# Antibody Fv variants against glycine cleavage system H protein

The target is bacterial glycine cleavage system H protein: MPELDSYRFTRTHEWVCPQGQGEALVGISDHAQSQLGDVIFLELPTVGAHLKAGDRLGAIESVKAASDLYSPASGEVAEVNPALTATPELVNQDPYQTGWLFRLKLEGDLPAGLMDAAAYDSYAQSDPH

The starting Fv, numbered sequentially along its heavy (H:) and light (L:) chains, is: VH: QVQLVQSGAEVKKPGASVKVSCKAFGYSFTNNVLHWVRQAPGQGLEWVGWIHLNRDLTNYAQKFQGRVTMTRDTSISTAYMELSRLRSDDTAVYYCARILKIFPDGSAESYWGQGTMVTVSS VL: DIQMTQSPSSVSASVGDRVTIACRASQSISNNLNWYQQRPGKAPQLLIYAASNLLSGVPSRFSGSGSGTDFTLTINSLQPEDFATYYCQQLKSTPLTFGGGTKLEIK

Folding the sequences together gives this model.
């Protein structure tokens, strides 16, 4: 697993990772992809869309579950991961690196309520039903 | 009460096609897949494929690719599985199933149709 | 494809016995495993999902355990209605393969 020191997590299992120059990548945690199973469908935001932290950005589906996705930060969608059209299983295989969902041009600081990796790991293991 | 009700038994000759229906009662066809599973007499369960009820998506087991077509008509809450170029080893009970649906509140559902016997004999 | 190996293929036991059925995946499936009961002439019914979660209405004498590749279904205090065939199924990736089944016969 990659070092997650710069990753911040939501209670709905999304992560945001700053990339410098006011941009960040967004994805879902290893815990979330593991519980979901292999992805069969992704609804992702449109390039140019404006999101506020906590906005519903789309959805992710497996054969057994569908979950809404929420933005961990505010900003404008700069890019959607082009690999996921052909290879959505990257979300399962490599959720913190090649399985990123979209790139966000950040507007302001990240929300104060986001968890670091250690806090998120404790939260995810506590059976968040 | 949620139910999946399948069409009646079929007897077919080798080389023919069969189309099995699966009608849902008591729930909505939204954001979910419906599976087809078969069981030859005295044998175990074999996954055939799934169809997404609201999107243009299917997935078939490789051994059925090219012979199976799954469709749905959401206006009557009904899914279909058509199997062509039938062989005697296609003789089986065919089930439709909502194998597992986990909801955001943590609850889960699973429903199976009653099964449709398809007999292929000369 | 992920192969699911189930053992034993059959077991004979008495009412009140404890029965354990094993299921092994050829590669890790995390907890993406279902257990089913199939009574003669009936469709399968889900007992356990995500390896260990009982579906609502399933008697507490059923339990599931395991993660990764090795999984167990346990029936504590076997009842006459538990005479059936039991299957595991992985839900990690398609094709969604089943184990070969375990026929539980009451002695």
């Amino acid at each position: 697993m990659p070092e997650l020191d710069s990753y911040r997590f939501t209670r709905t299992h999304e992560w945001v990772c700053p990339q410098g120059q006011g941009e960040a990548l967004v994805g879902i945690s290893d815990h979330a992809q593991s519980q979901l199973g292999d992805v069969i469908f992704l609804e992702l935001p449109t390039v140019g869309a404006h999101l506020k932290a906590g906005d519903r950005l789309g959805a992710i589906e497996s054969v057994k579950a569908a979950s809404d996705l929420y933005s961990p930060a505010s900003g404008e969608v700069a890019e959607v991961n082009p690999a996921l059209t052909a290879t959505p299983e990257l979300v399962n295989q490599d959720p913190y690196q090649t399985g990123w969902l979209f790139r966000l041009k950040l507007e302001g600081d990240l929300p104060a309520g986001l968890m670091d990796a250690a806090a998120y790991d404790s939260y995810a293991q506590s059976d968040p039903h | 009460q949620v139910q999946l009700v399948q069409s009646g038994a079929e007897v077919k000759k080798p080389g023919a096609s069969v189309k099995v229906s699966c009608k849902a009662f008591g729930y909505s066809f939204t954001n979910n897949v419906l599976h087809w599973v078969r069981q030859a007499p005295g044998q175990g369960l074999e996954w055939v494929g799934w169809i997404h009820l609201n999107r243009d998506l299917t997935n078939y087991a490789q051994k059925f690719q090219g012979r199976v077509t799954m469709t749905r008509d959401t206006s009557i809450s009904t899914a279909y599985m058509e199997l062509s170029r039938l062989r005697s080893d296609d003789t089986a009970v065919y089930y439709c199933a909502r194998i597992l649906k986990i909801f955001p509140d943590g609850s889960a559902e699973s429903y199976w149709g009653q099964g449709t016997m398809v007999t292929v004999s000369s | 494809d992920i192969q699911m190996t189930q053992s034993p293929s059959s077991v004979s036991a008495s009412v009140g016995d404890r029965v354990t059925i094993a299921c092994r995946a050829s590669q890790s499936i995390s907890n993406n495993l279902n257990w089913y009961q199939q009574r003669p002439g009936k469709a399968p019914q889900l007992l356990i999902y995500a390896a260990s979660n009982l579906l609502s209405g399933v008697p507490s004498r059923f339990s599931g355990s395991g993660s990764g590749t090795d999984f167990t279904l346990t029936i504590n205090s076997l009842q006459p209605e538990d005479f059936a065939t039991y299957y595991c199924q992985q839900l990690k990736s398609t094709p969604l393969t089943f184990g070969g089944g375990t026929k539980l016969e009451i002695k």

All structures and effects described here come from structure prediction, not from binding measurements.

## 1. L:Ser30 to Tyr

Changing L:Ser30 to Tyr in CDR-L1 improves the modelled interface. The serine only grazes target Ser34, whereas the tyrosine lies against it and hydrogen-bonds to target Gln33. The longer side chain probably helps by bringing both a ring and a hydroxyl within reach of this target helix. This candidate becomes the running best.

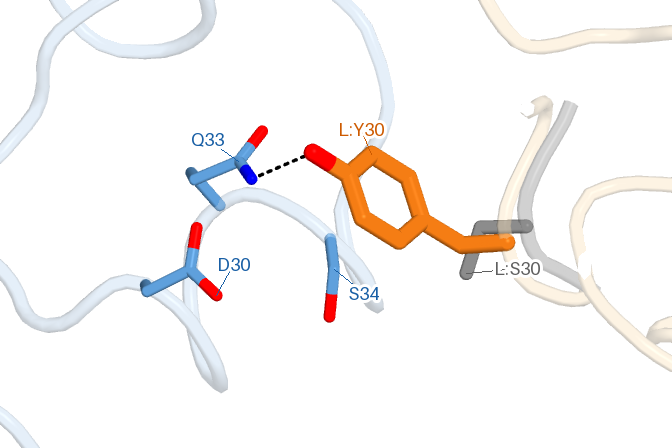
L:Ser30 to Tyr, with the old side chain in gray, the new one in orange, and target Asp30, Gln33 and Ser34 in blue. Each close-up shows one of several predicted models, with close polar atoms joined by dashes; a bond that most other predictions lack is treated as absent in the text.

## 2. H:Arg55 to Ser and L:Ser93 to Met

Combining H:Arg55 to Ser in CDR-H2 with L:Ser93 to Met in CDR-L3 sends computed binding sharply down. In the running best, the arginine rests on target Phe41 and forms a salt bridge with target Glu61, while L:Ser93 lightly touches target Asp38. The model cannot place the variant reliably, so its contacts are unknown. Losing the charge pair may contribute, but the two effects cannot be separated, and neither substitution is kept.

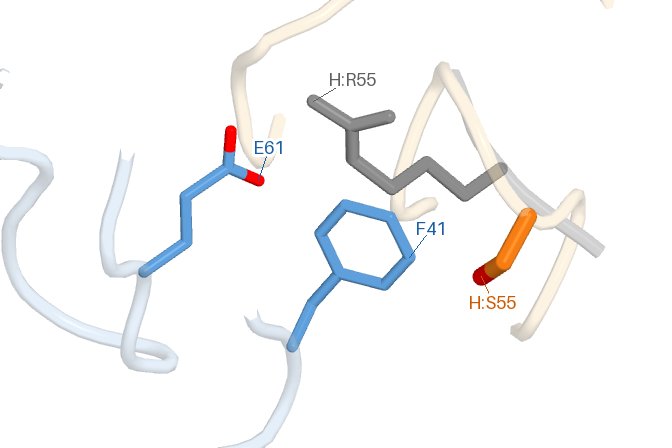
H:Arg55 to Ser beside target Phe41 and Glu61.

## 3. H:Trp50 to Phe and L:Leu91 to Trp

With H:Trp50 to Phe in CDR-H2 and L:Leu91 to Trp in CDR-L3, the Fv is far less likely to bind, by the model. H:Trp50 covers target Ile40 and Val63, and L:Leu91 makes marginal contact with target Gly37, Val63 and Lys64. No dependable binding geometry emerges for the variant. A smaller ring could uncover the hydrophobic patch, or the new tryptophan could crowd the nearby loops. The running best stands.

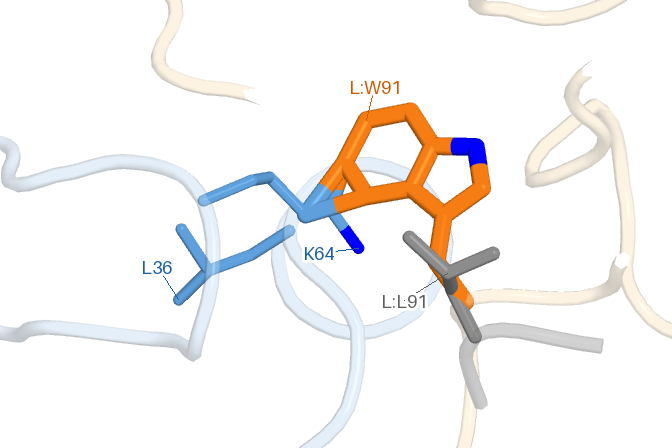
L:Leu91 to Trp near target Leu36 and Lys64.

## 4. H:His52 to Leu and H:Leu100 to Trp

Changing H:His52 to Leu in CDR-H2 and H:Leu100 to Trp in CDR-H3 makes the modelled interface deteriorate severely. Position H:52 trades a hydrogen bond to target Glu61 for packing against target Phe41, while H:100 stays against target Lys64.

Elsewhere, H:Arg55 loses its salt bridge, and H:Val33 and H:His35 leave target Val63. New packing by L:Leu91 on target Lys64 and L:Leu96 on target Val63 apparently cannot make up for these losses. Both substitutions are dropped.

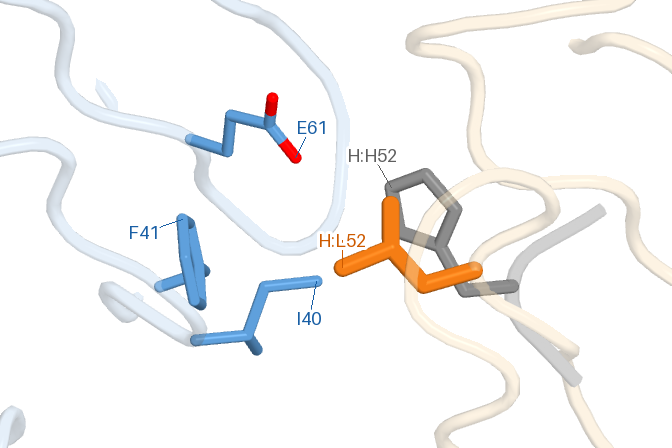
H:His52 to Leu with target Ile40, Phe41 and Glu61.

## 5. L:Tyr30 to Gln and L:Asn31 to Ser

Together, L:Tyr30 to Gln and L:Asn31 to Ser in CDR-L1 are predicted to destabilize the complex greatly. Glutamine still touches target Ser34 but lacks the hydrogen bond to target Gln33, and serine gives up the asparagine's bond to target Gln35. The Fv also shifts, separating H:His35 from target Val63 and breaking the bond from L:Asn32 to the target Ser34 backbone. This candidate alone cannot apportion the damage, and it is not carried forward.

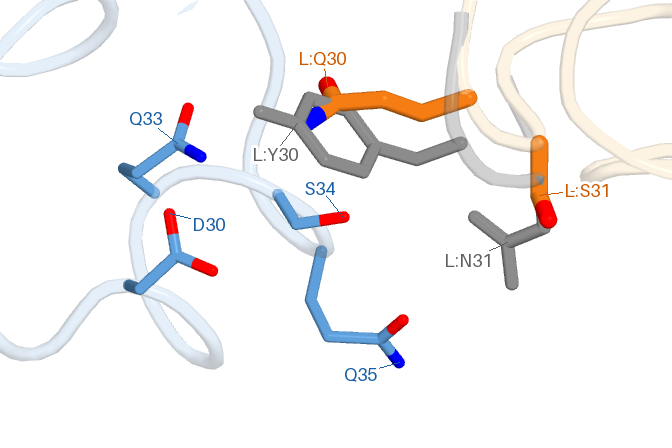
L:Tyr30 to Gln and L:Asn31 to Ser along target Asp30, Gln33, Ser34 and Gln35.

## 6. H:Gly106 to Val and L:Asn31 to Ser

Pairing H:Gly106 to Val in CDR-H3 with L:Asn31 to Ser makes the modelled interaction stronger. Valine reaches target His129, where glycine had no persistent contact. Serine again forfeits the hydrogen bond to target Gln35, so that bond appears dispensable, and L:Leu91 now settles against target Lys64. Either substitution could account for the gain, and both enter the running best.

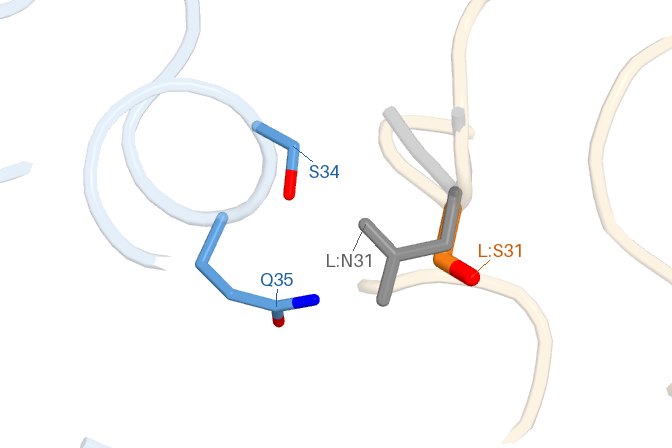
L:Asn31 to Ser next to target Ser34 and Gln35.

## 7. H:Val106 to Gly

Reverting H:Val106 to Gly leaves computed binding about the same. The contact with target His129 disappears, so packing on this terminal residue seems to add little. That points to L:Ser31 as the source of the preceding gain, although its contacts do not explain why. It also implicates L:Gln30 in the decline of candidate 5, which differs from this one only there. The running best keeps H:Val106.

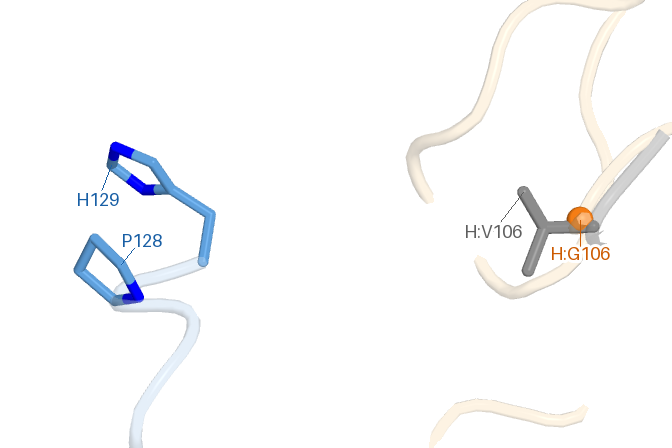
H:Val106 to Gly near target Pro128 and His129.

## 8. L:Asn32 to Tyr

The substitution L:Asn32 to Tyr in CDR-L1 makes the Fv much less likely to bind, by the model. The asparagine hydrogen-bonds to the backbone of target Ser34 and to target Lys64, linking the helix to a neighboring loop. With tyrosine, the predicted arrangement is too uncertain to interpret. A bulky ring probably cannot fit where the compact amide makes these bonds, and the asparagine is retained.

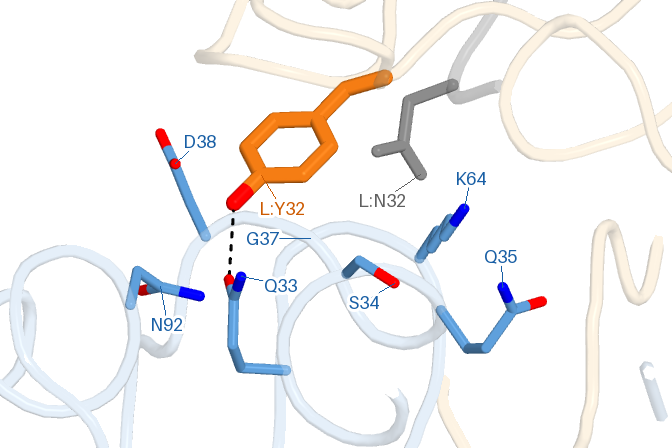
L:Asn32 to Tyr among target residues including Ser34, Gly37, Asp38 and Lys64.

## 9. H:Arg55 to His and L:Lys92 to Arg

With H:Arg55 to His and, in CDR-L3, L:Lys92 to Arg, the modelled interaction gets much weaker. Histidine preserves packing on target Phe41 but not the salt bridge to target Glu61. L:Arg92 keeps the backbone hydrogen bond with target Asp38, but exchanges the lysine's salt bridge there for bonds to the side chain and backbone of target Gln33.

CDR-H3 contacts change too: H:Leu100 moves from target Lys64 to Ala65, and H:Lys101 gains backbone bonds with target Lys64 and Ala66. H:Val33 and H:His35 lose target Val63. The added hydrogen bonds seem a poor trade for the lost charge pairs and packing, and neither substitution is adopted.

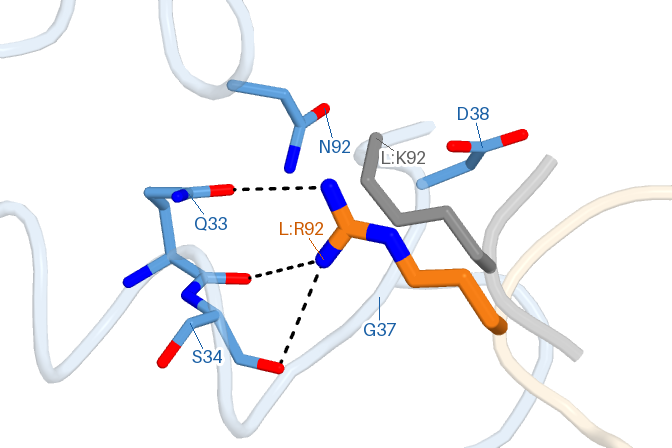
L:Lys92 to Arg with target Gln33, Ser34, Gly37, Asp38 and Asn92.

## 10. H:Leu100 to Ile and L:Tyr30 to Glu

Introducing H:Leu100 to Ile and L:Tyr30 to Glu lowers computed binding steeply. Isoleucine still lies against target Lys64. Glutamate hydrogen-bonds to target Ser34, but loses the tyrosine's packing and its bond to target Gln33. Bonds from L:Asn32 to the target Ser34 backbone and from L:Ser93 to target Asp38 also vanish. A negative charge near target Asp30 may be unfavorable, though a cost from isoleucine cannot be excluded. The running best is unchanged.

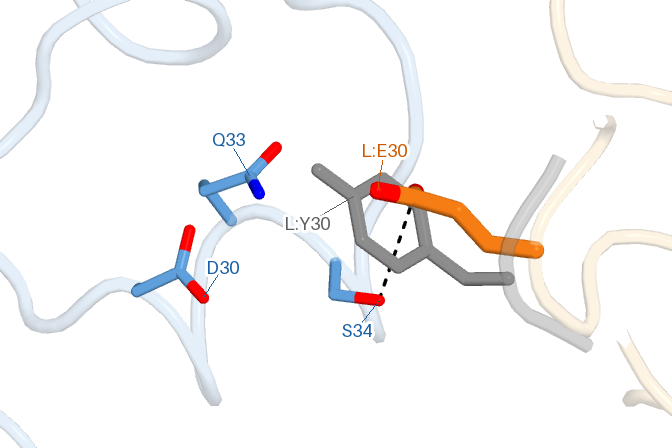
L:Tyr30 to Glu facing target Asp30, Gln33 and Ser34.

## 11. H:Val106 to Gly and L:Leu91 to Asp

The combination of H:Val106 to Gly and L:Leu91 to Asp is predicted to stabilize the complex. Glycine releases target His129, while aspartate maintains the packing on target Lys64 and adds a salt bridge to it. Because the glycine alone is neutral in candidate 7, the gain most likely comes from giving this lysine an oppositely charged partner. Both substitutions pass into the running best.

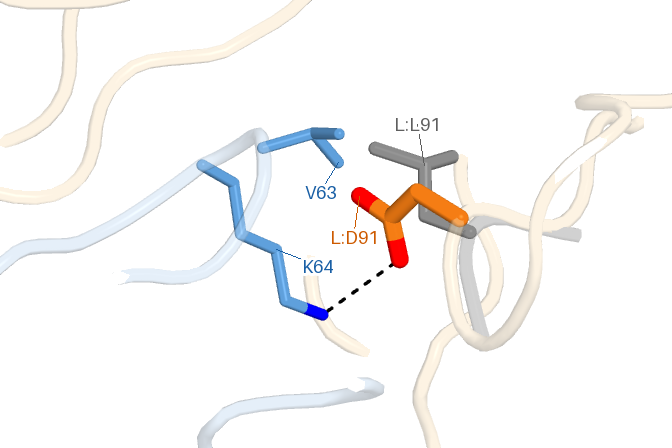
L:Leu91 to Asp beside target Val63 and Lys64.

## 12. H:Arg55 to Ser

On its own, H:Arg55 to Ser weakens the modelled interaction. Serine loses the salt bridge to target Glu61 and scarcely reaches target Phe41, which H:His52 now contacts. Arginine probably suits these adjacent strand residues because it offers both a long aliphatic stem and a positive tip, and it is kept. The decline is smaller than in candidate 2, but the backgrounds differ, so L:Met93 cannot be assigned the difference.

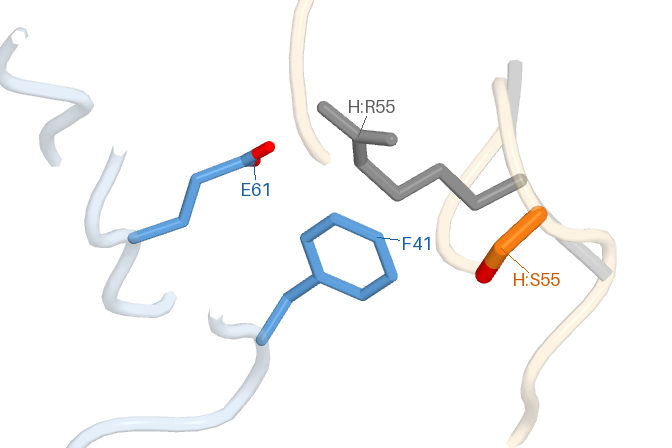
H:Arg55 to Ser opposite target Phe41 and Glu61.

## 13. L:Tyr30 to Ser and L:Asn32 to Tyr

When L:Tyr30 to Ser accompanies L:Asn32 to Tyr, computed binding drops a long way. The replaced side chains engage target Gln33, Ser34 and Lys64, and the model finds no trustworthy placement without them. The result agrees with candidates 1 and 8, which separately favor tyrosine at L:30 and asparagine at L:32. The running best keeps both.

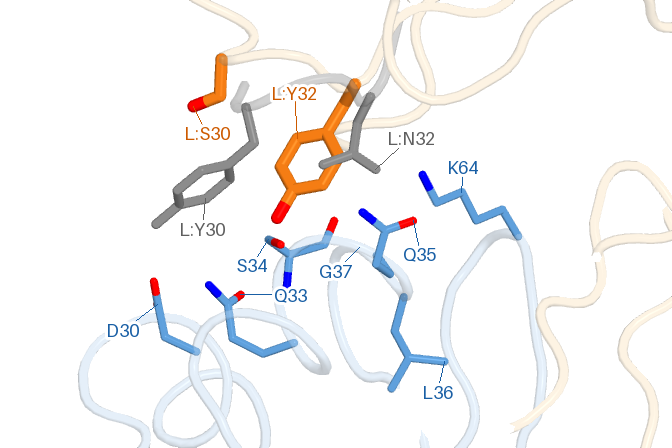
L:Tyr30 to Ser and L:Asn32 to Tyr near target residues including Gln33, Ser34 and Lys64.

## 14. H:His35 to Lys

Changing H:His35 to Lys in CDR-H1 causes the modelled interface to deteriorate badly. Histidine sits against target Val63, whereas lysine finds no lasting partner and the Fv moves. H:Trp50 loses target Val63, H:Arg55 its salt bridge, and H:Ile102 its backbone bond with target Lys64. New contacts from H:His52 to target Glu61 and from H:Ile99 to target Lys64 and Ala65 do not compensate. A long, charged side chain is probably ill suited to this hydrophobic spot, and the running best stands.

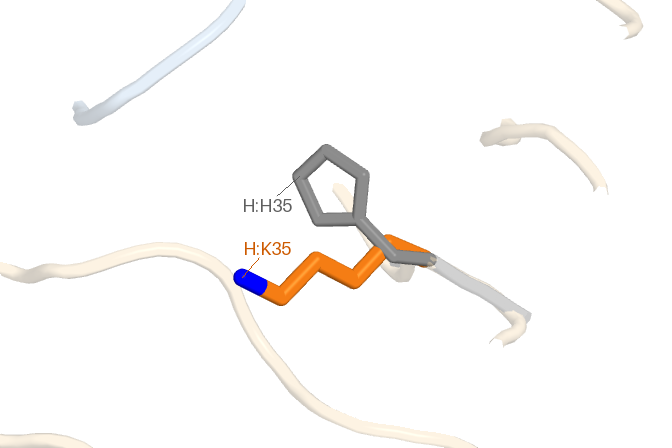
H:His35 to Lys, with the old binder overlaid on the new pose and no target residue close enough to draw.

## 15. H:Arg55 to Ala and L:Tyr30 to His

With H:Arg55 to Ala and L:Tyr30 to His, the Fv is less likely to bind, by the model. Packing on target Phe41 and Ser34 survives, but the salt bridge to target Glu61 and the hydrogen bond to target Gln33 do not. Packing alone seems insufficient at one or both positions, and neither substitution is kept.

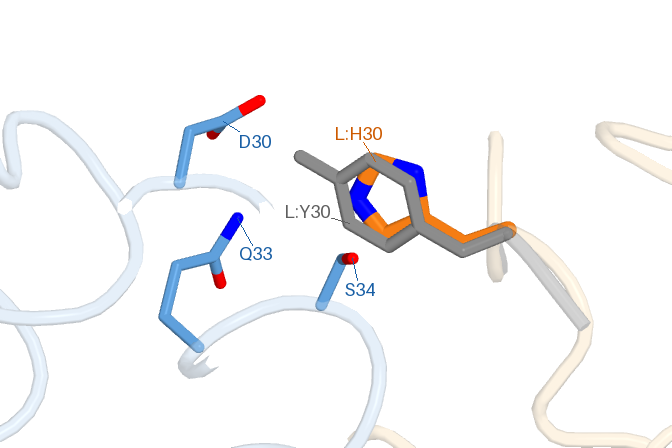
L:Tyr30 to His beside target Asp30, Gln33 and Ser34.

## The best design and what the predictions favor

Candidate 11 is the best overall, with a confidently predicted interface and computed binding far above that of the start. It carries L:Ser30 to Tyr, L:Asn31 to Ser and L:Leu91 to Asp, with the starting heavy chain.

Its sequence is: VH: QVQLVQSGAEVKKPGASVKVSCKAFGYSFTNNVLHWVRQAPGQGLEWVGWIHLNRDLTNYAQKFQGRVTMTRDTSISTAYMELSRLRSDDTAVYYCARILKIFPDGSAESYWGQGTMVTVSS VL: DIQMTQSPSSVSASVGDRVTIACRASQSIYSNLNWYQQRPGKAPQLLIYAASNLLSGVPSRFSGSGSGTDFTLTINSLQPEDFATYYCQQDKSTPLTFGGGTKLEIK

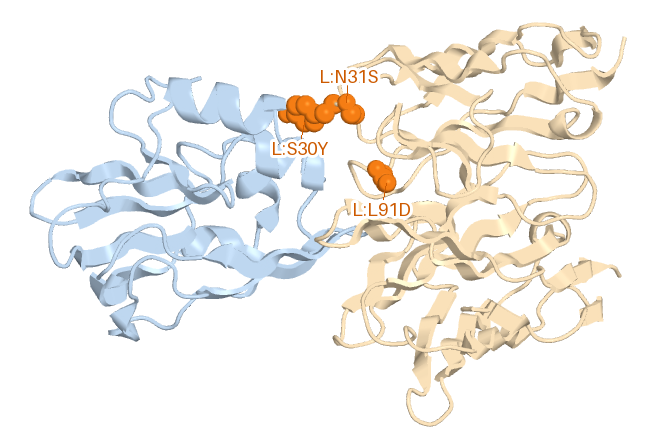
The final complex, with the target in pale blue, the binder in pale orange and side chains that differ from the start as orange spheres.

Around the target's Val63–Lys64 loop, the predictions favor hydrophobic cover for the valine and polar partners for the lysine. H:Val33, H:His35 and H:Trp50 surround Val63, with the tryptophan also covering target Ile40. Lys64 takes a negative charge from L:Asp91, a compact amide from L:Asn32, packing from H:Leu100 and a backbone bond from H:Ile102.

On either side, they favor positive partners for the target's acids. H:Arg55 pairs with Glu61, supported by H:His52, and joins H:Leu57 against target Phe41. L:Lys92 pairs with Asp38, supported by L:Ser93. At the target's Gln33–Ser34 helix, the preferred residue at L:30 is tyrosine, which both packs and hydrogen-bonds, next to a small serine at L:31.

The model disfavors lysine at H:35, a bulky ring at L:32 and replacements of H:Arg55 that lose its salt bridge. Substitutions at H:50, H:52, H:100, L:92 and L:93, and tryptophan at L:91, appear only in unfavorable pairs, so they call for caution although their individual effects remain unresolved.